The target is a phosphopantetheine-binding protein from Mycobacteriales.

Target sequence: MADRGGVPPPVFTPTRYRPPHTPTEHIIADTFAEVLGLDRVGLDDNFFTLGGDSLLATRATTRLQLALNTEIPIRTLFDTPTVTDLANHLH

Starting binder sequence: SRKEIEEFGERQAKNMARNYKELGFTAEQSTSNFKELLKVAEEYLKRKGKSEEEIELAKKIMREILKEYLEKLRAQ

Computed backbone of the complex, before any changes:
């Protein structure tokens, strides 16, 4: 069922939460939230815009590599910094 | 098995060192971050039901690889 026919959010969208749907998206979102100390992280939230830095990025990729049983170079997080983009890269 | 634990430790530590190099971490930053990530790896192995001996083997290998990385960093 396709439900993405709506207008995209405004130029800045710091408050729109799109919850994760797939198991991989849930794992990534939960990991970002844990590492950043946030209650939740949505599909379009950028890890670095939310306060991530190089040190937190190493923590996130290590947790994700273990949870997803796959290699995640740190460059990958920099290149695909949202939950959606990272999940798509890993498929 | 012992081989699987050795490969786990090696993969994790090499990935960490690669990240530290790419990010330009100092030896101090690398050491501090590694200690935190070592705890993450230990907690993971505990949840997978690994024995105390298996966990210590993984940690030993990870520390050896970090040491080699730090020696190379200081030699620059």
């Amino acid at each position: 069922m396709a439900d993405r026919g709506g207008v995209p959010p405004p130029v800045f969208t710091p408050t729109r939460y799109r919850p994760p749907h797939t198991p991989t998206e849930h794992i990534i979102a939960d990991t970002f939230a844990e590492v950043l100390g946030l209650d939740r992280v949505g599909l379009d939230d950028n890890f670095f815009t939310l306060g991530g830095d190089s040190l937190l990025a190493t923590r996130a990729t290590t947790r994700l590599q273990l949870a997803l049983n796959t290699e995640i170079p740190i460059r990958t997080l920099f290149d695909t910094p949202t939950v959606t983009d990272l999940a798509n890269h890993l498929h | 098995s012992r081989k699987e634990i050795e490969e786990f430790g090696e993969r994790q530590a090499k990935n960490m060192a690669r990240n530290y190099k790419e990010l330009g971490f100092t030896a101090e930053q690398s050491t501090s971050n590694f200690k935190e990530l070592l705890k993450v790896a230990e907690e993971y192995l505990k949840r997978k039901g690994k024995s105390e001996e298996e966990i210590e083997l993984a940690k030993k290998i990870m520390r050896e690889i970090l040491k080699e990385y730090l020696e190379k960093l200081r030699a620059q």

Every structure and binding effect described here is predicted by computation, not measured.

## Candidate 1: F25Y

F25Y adds a hydroxyl to Phe25, which sits in the loop between the binder's first two helices and rests against the target's Ser54, Leu55 and Thr58. The edit is likely a setback, so the starting design remains the template, the best design so far and the one the next edit is made on.

The model cannot place this candidate reliably on the target, so there are no new contacts to read. One possibility is that the hydroxyl ends up partly buried without a hydrogen-bond partner.

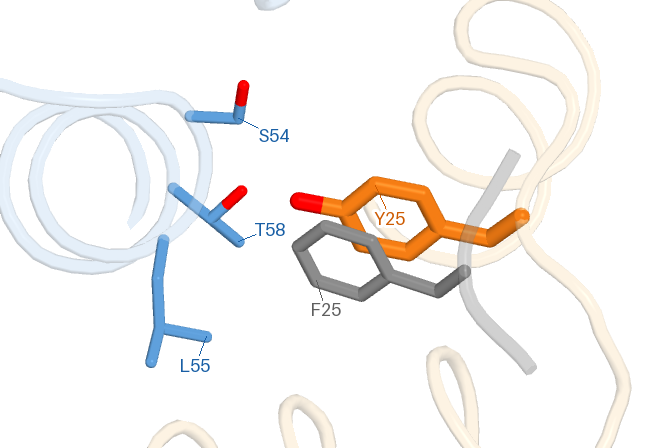
F25Y, with the old side chain in gray, the new one in orange, and the target's Ser54, Leu55 and Thr58 in blue. Here and below, any dashes link polar atoms that lie close in one sampled model; the description keeps to bonds found in a majority of the models.

## Candidate 2: Y44V

Tyr44, on the binder's second helix, lies against the target's Leu66. If Y44V is introduced, binding is predicted to weaken, and the template keeps its tyrosine.

No dependable bound arrangement emerges. Valine may be too short to cover Leu66 as the ring does, and its branching next to the backbone is generally unfavorable in a helix.

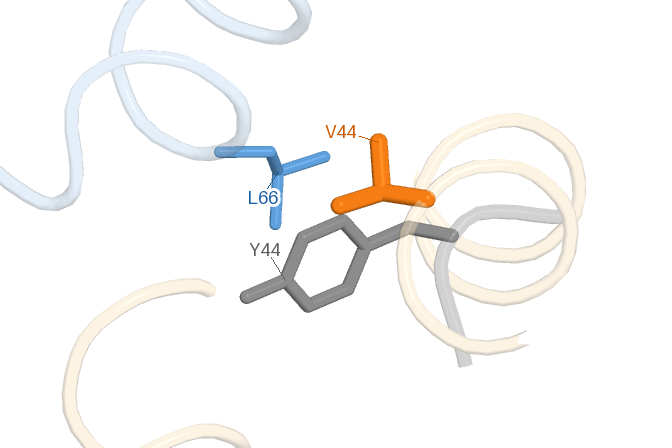
Y44V beside the target's Leu66.

## Candidate 3: V40I

V40I adds one carbon to Val40, a second-helix residue touching the target's Arg63. The model says this greatly strengthens the interface, and the candidate becomes the template.

Ile40 keeps the Arg63 contact and also reaches the target's Thr62, while the binder's Glu43 gains a salt bridge with Arg63. The longer side chain probably fills space that valine leaves open, and it may help hold the arginine where the glutamate can pair with it.

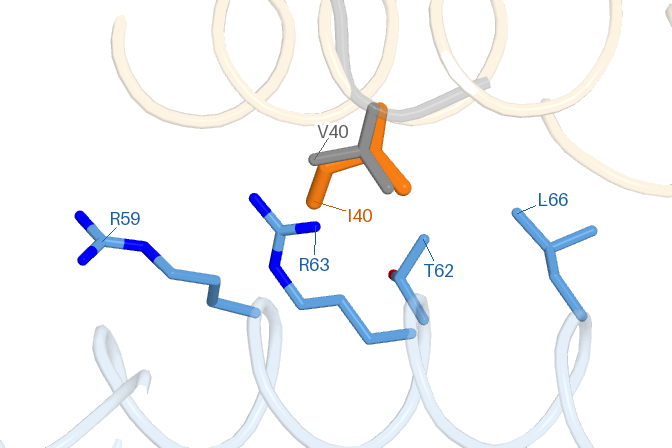
V40I among the target's Arg59, Thr62, Arg63 and Leu66.

## Candidate 4: E22R

Glu22, on the binder's first helix, touches the target's Ile74 and forms a salt bridge with its Arg75. The thing to know about E22R is that it sharply weakens the predicted interaction. Glu22 stays.

The model finds no convincing way to seat this candidate. Charge reversal is the likely cause, since it replaces an attraction to Arg75 with two positive side chains close together.

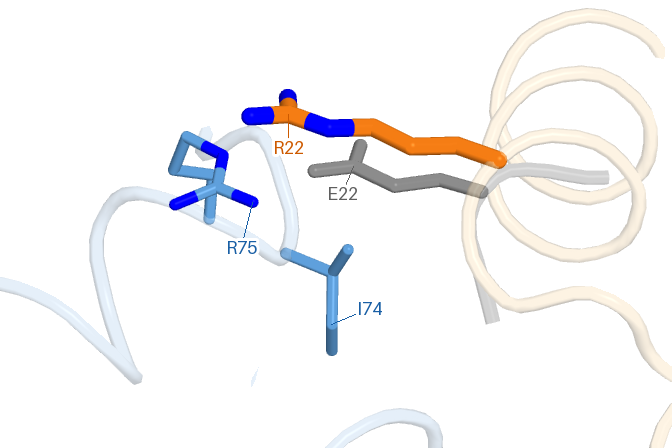
E22R laid onto the template's pose, next to the target's Ile74 and Arg75.

## Candidate 5: N33Q

Asn33, on the binder's second helix, hydrogen-bonds to the target's Thr58, and N33Q puts the same amide on a longer stem. It is likely a step backward and is not carried forward.

Gln33 still bonds to Thr58 and adds contact with the target's Leu55, but the binder's Asn19 loses its hydrogen bond to the backbone of the target's Ile74. Accommodating the extra length may shift the binder enough to break that bond. An edit that looks fine locally can cost something on another helix.

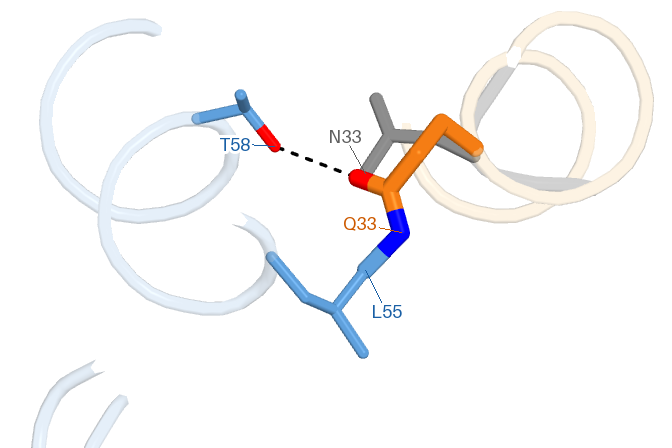
N33Q with the target's Leu55 and Thr58.

## Candidate 6: N15L

Asn15, on the binder's first helix, leans on the target's Glu71. With N15L introduced, binding is expected to improve, so Leu15 joins Ile40 in the template.

Leucine touches the same glutamate. Elsewhere, the binder's Asn33 settles against the target's Thr58 while its Phe25 loses that contact. These changes do not clearly explain the gain. Leucine favors a helix more than asparagine does, and it may sit better against the carbon stem of Glu71.

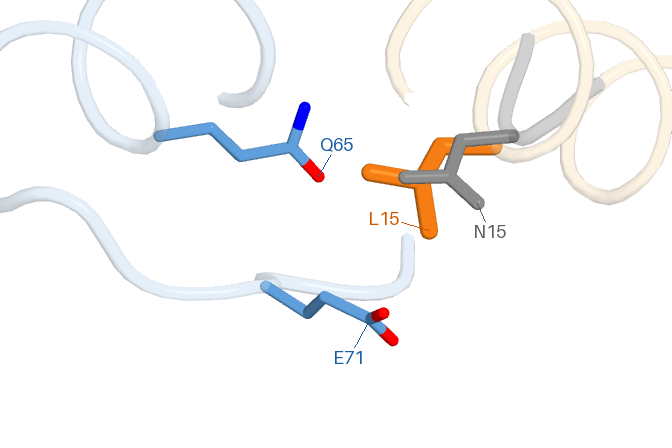
N15L near the target's Gln65 and Glu71.

## Candidate 7: F25N

F25N swaps the ring in the binder's loop, now resting on the target's Ser54, for a small amide. The model says this weakens the interface severely, and the template is unchanged.

The candidate's position on the target is uncertain. Asparagine presumably offers too little nonpolar surface to replace the ring, and its amide is costly to take out of water.

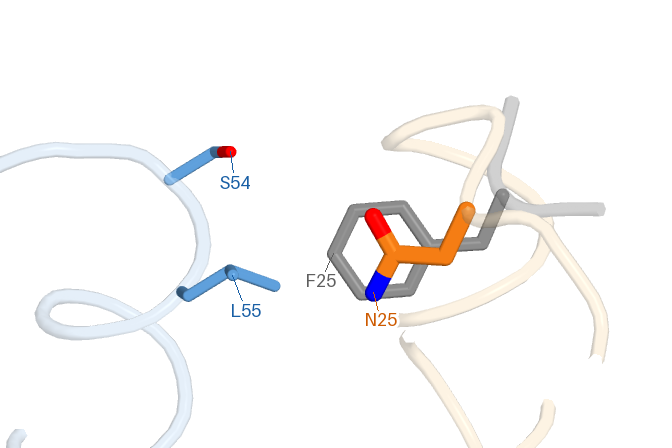
F25N beside the target's Ser54 and Leu55.

## Candidate 8: N19I

Asn19, on the binder's first helix, lies against the target's Ile74 and hydrogen-bonds to its backbone. The main point about N19I is that the computed interaction becomes much weaker, so the edit is dropped.

No trustworthy complex comes out of the prediction. An isoleucine side chain cannot hydrogen-bond, so it could cover a polar part of the target's backbone while leaving it without a partner.

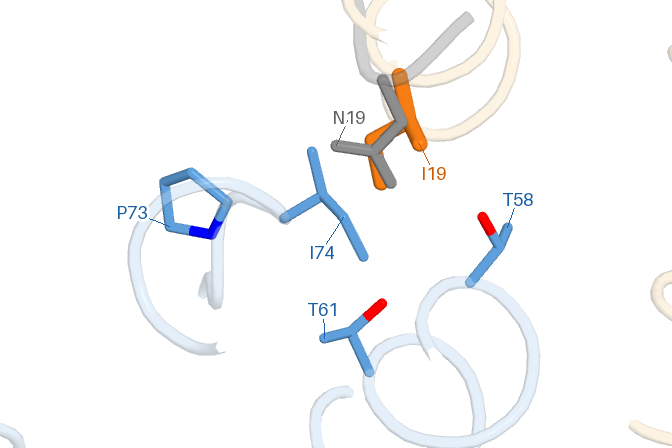
N19I with the target's Thr58, Thr61, Pro73 and Ile74.

## Candidate 9: N19V

N19V puts a smaller nonpolar side chain in place of the same asparagine, the one bonded to the backbone of the target's Ile74. This is likely a major setback, and Asn19 stays.

Again the binder cannot be positioned with confidence. Valine is close to asparagine in size, which suggests that the missing amide matters more than bulk, although valine also shares isoleucine's branched shape.

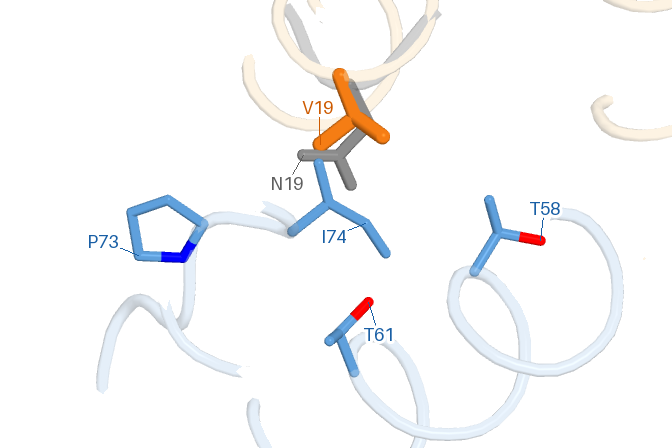
N19V laid onto the template's pose, with the target's Thr58, Thr61, Pro73 and Ile74.

## Candidate 10: N19F

N19F sets an aromatic ring where the binder's Asn19 touches and bonds to the target's Ile74. If it is introduced, binding is predicted to fall steeply. The template stays as it is.

The bound geometry is unresolved here too. Small, medium and large nonpolar side chains all fare badly, and the simplest reading is that none can replace the hydrogen bond to the backbone.

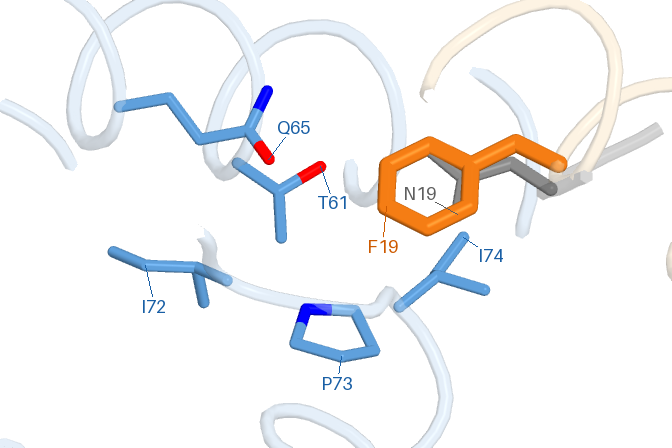
N19F among the target's Thr61, Gln65, Ile72, Pro73 and Ile74.

## Candidate 11: Q12W

Gln12, on the binder's first helix, only grazes the target's Thr62, Gln65 and Leu66. According to the model, Q12W weakens the interface, so the glutamine is kept.

Trp12 presses against Thr62. The binder's Leu15 gains contact with the target's Pro73, as does its Leu37 with the target's Thr58 and Arg59. However, the binder's Met16 comes away from Thr58, and its Phe25 from the target's Ser54. The bulky ring seems to reseat the binder, and it also removes an amide that may suit this partly polar spot.

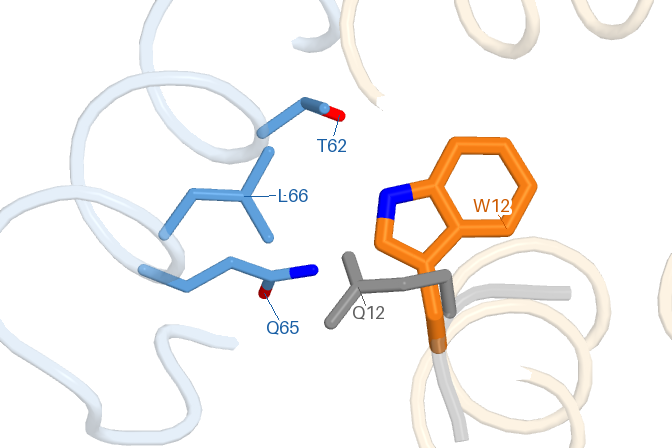
Q12W facing the target's Thr62, Gln65 and Leu66.

## Candidate 12: F25Q

F25Q replaces the binder's Phe25, still touching the target's Ser54, with a flexible polar side chain. What matters about this edit is that it greatly weakens the modelled interaction, and it is left out.

The prediction does not settle on a reliable placement. Glutamine reaches farther than asparagine and also does badly, so the position probably needs a broad, mostly nonpolar face as well as length.

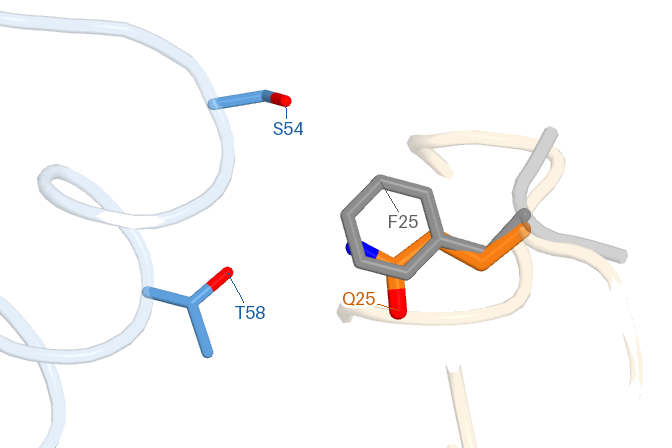
F25Q near the target's Ser54 and Thr58.

## Candidate 13: F25W

F25W enlarges the binder's loop residue, which contacts the target's Ser54, from one ring to two fused rings. It is likely a large improvement, and the template now carries Trp25 along with Leu15 and Ile40.

Trp25 spans the target's Ser54, Leu55 and Thr58. The binder's Arg18 gains contact with the target's Pro73, and its Leu37 with the target's Thr58 and Arg59, while the binder's Met16 and Leu23 give up Thr58 and Ser54 respectively. The wider ring system plausibly covers this end of the target helix more fully, without tyrosine's protruding hydroxyl.

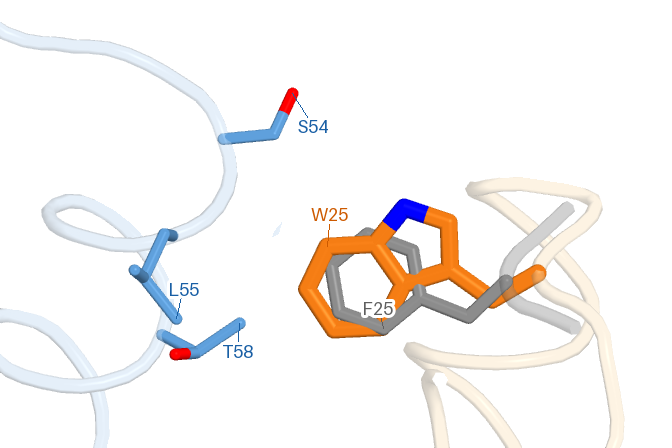
F25W against the target's Ser54, Leu55 and Thr58.

## Candidate 14: Q12L

In the current template, Gln12 on the first helix hydrogen-bonds to the target's Gln65. If Q12L goes into the binder, binding is expected to weaken substantially, so Gln12 remains.

Leu12 merely brushes Gln65, apparently giving up the hydrogen bond for little packing in return. Together with the tryptophan result, this suggests that a polar side chain suits the position better than a hydrophobic one.

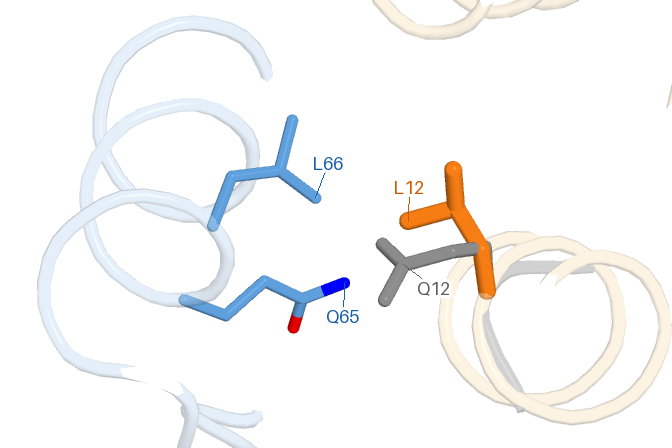
Q12L beside the target's Gln65 and Leu66.

## Candidate 15: R18L

Arg18, on the binder's first helix, lies against the target's Pro73. The model says R18L leaves the interface far weaker, and the template keeps its arginine.

There is no reliable complex to inspect. Leucine may lack the reach to meet Pro73. The edit also removes a positive charge near the target's Glu71, which forms a salt bridge with Arg18 in the starting design.

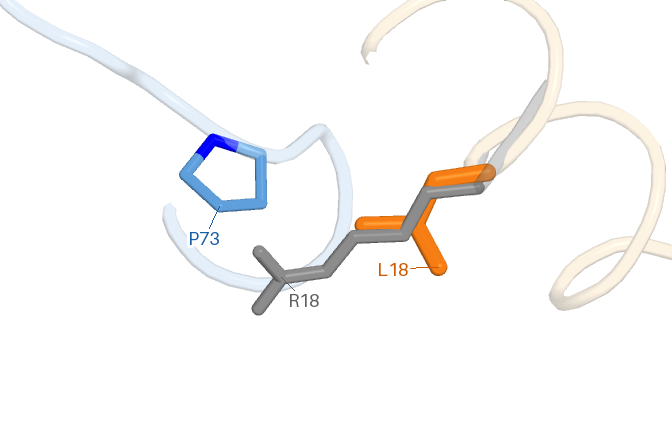
R18L next to the target's Pro73.

## Candidate 16: L37H

Leu37, on the binder's second helix, nestles against the target's Thr58 and Arg59. The thing to know about L37H is that it is predicted to weaken the interaction. Leu37 is retained.

His37 touches and hydrogen-bonds to the target's Thr58 and Thr62. The binder's Arg11 gains a hydrogen bond to the target's Asn69, its Leu23 regains the target's Ser54, and its Leu15 moves from the target's Glu71 to Gln65. Meanwhile, the binder's Asn33 and Ile40 lose their packing against the target's Thr58 and Arg63 respectively. The new hydrogen bonds may not repay the cost of burying a polar ring and disturbing its neighbors.

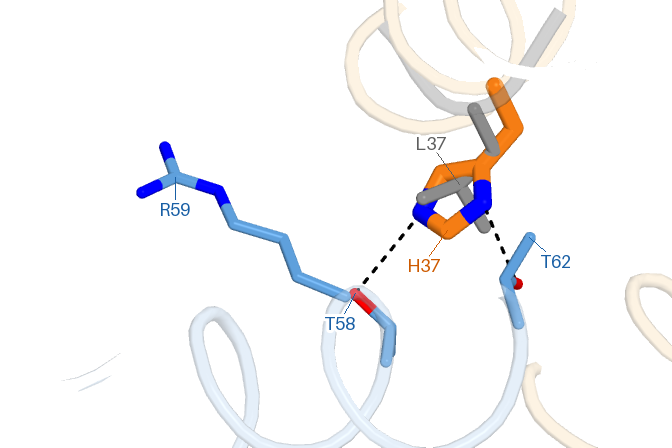
L37H with the target's Thr58, Arg59 and Thr62.

## Candidate 17: Y44F

Y44F removes the hydroxyl from Tyr44, the second-helix residue resting on the target's Leu66. The edit is likely a wash, and the template keeps Tyr44.

Phe44 makes the same contact. Set beside the valine result, this suggests that the ring does the work and the hydroxyl adds little.

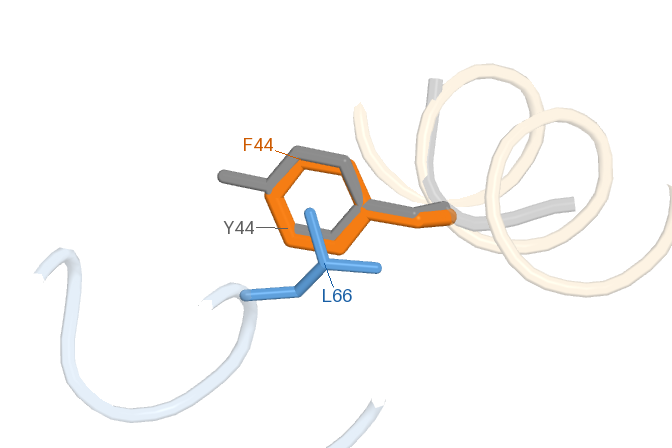
Y44F against the target's Leu66.

## What the predictions favor

The best design carries V40I, N15L and F25W, and is predicted to be far better than the start, with a confidently modelled interface.

Final binder sequence: SRKEIEEFGERQAKLMARNYKELGWTAEQSTSNFKELLKIAEEYLKRKGKSEEEIELAKKIMREILKEYLEKLRAQ

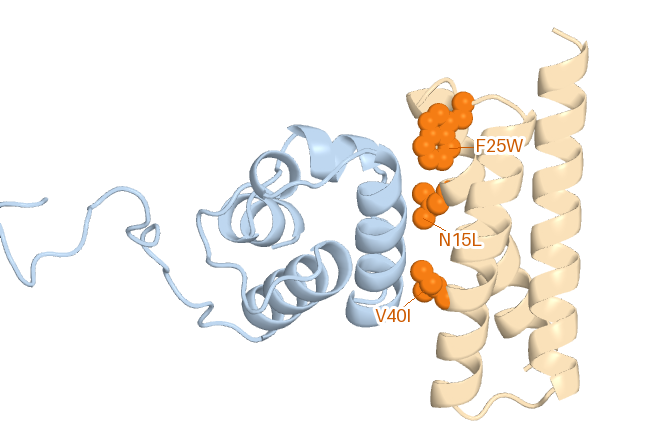
The final complex, with the target in pale blue, the binder in pale orange and the side chains that differ from the start as orange spheres.

Along the target's helical surface from Ser54 to Leu66, the predictions favor well-fitted, largely nonpolar side chains on the binder: tryptophan at 25, leucine at 37, isoleucine at 40, and tyrosine or phenylalanine at 44. Among these sit two favored amides, the binder's Asn33 and Gln12, which hydrogen-bond to the target's Thr58 and Gln65 respectively.

Against the target's stretch from Glu71 to Arg75, they favor a more polar set on the binder's first helix: Asn19 to bond with the backbone of the target's Ile74, Glu22 to pair with its Arg75, and Arg18 to lie on its Pro73. At binder position 15, leucine is preferred to asparagine. The binder's Phe8 and Leu23 add nonpolar contacts, and its Arg11 and Glu36 form salt bridges with the target's Glu71 and Arg59, though no candidate tests these positions.

The predictions disfavor nonpolar replacements at binder positions 12, 18 and 19, a positive charge at 22, amides or tyrosine at 25, a longer amide at 33, histidine at 37 and valine at 44. They tend to reward extra nonpolar surface where it extends existing packing and leaves the hydrogen bonds and charge pairs in place.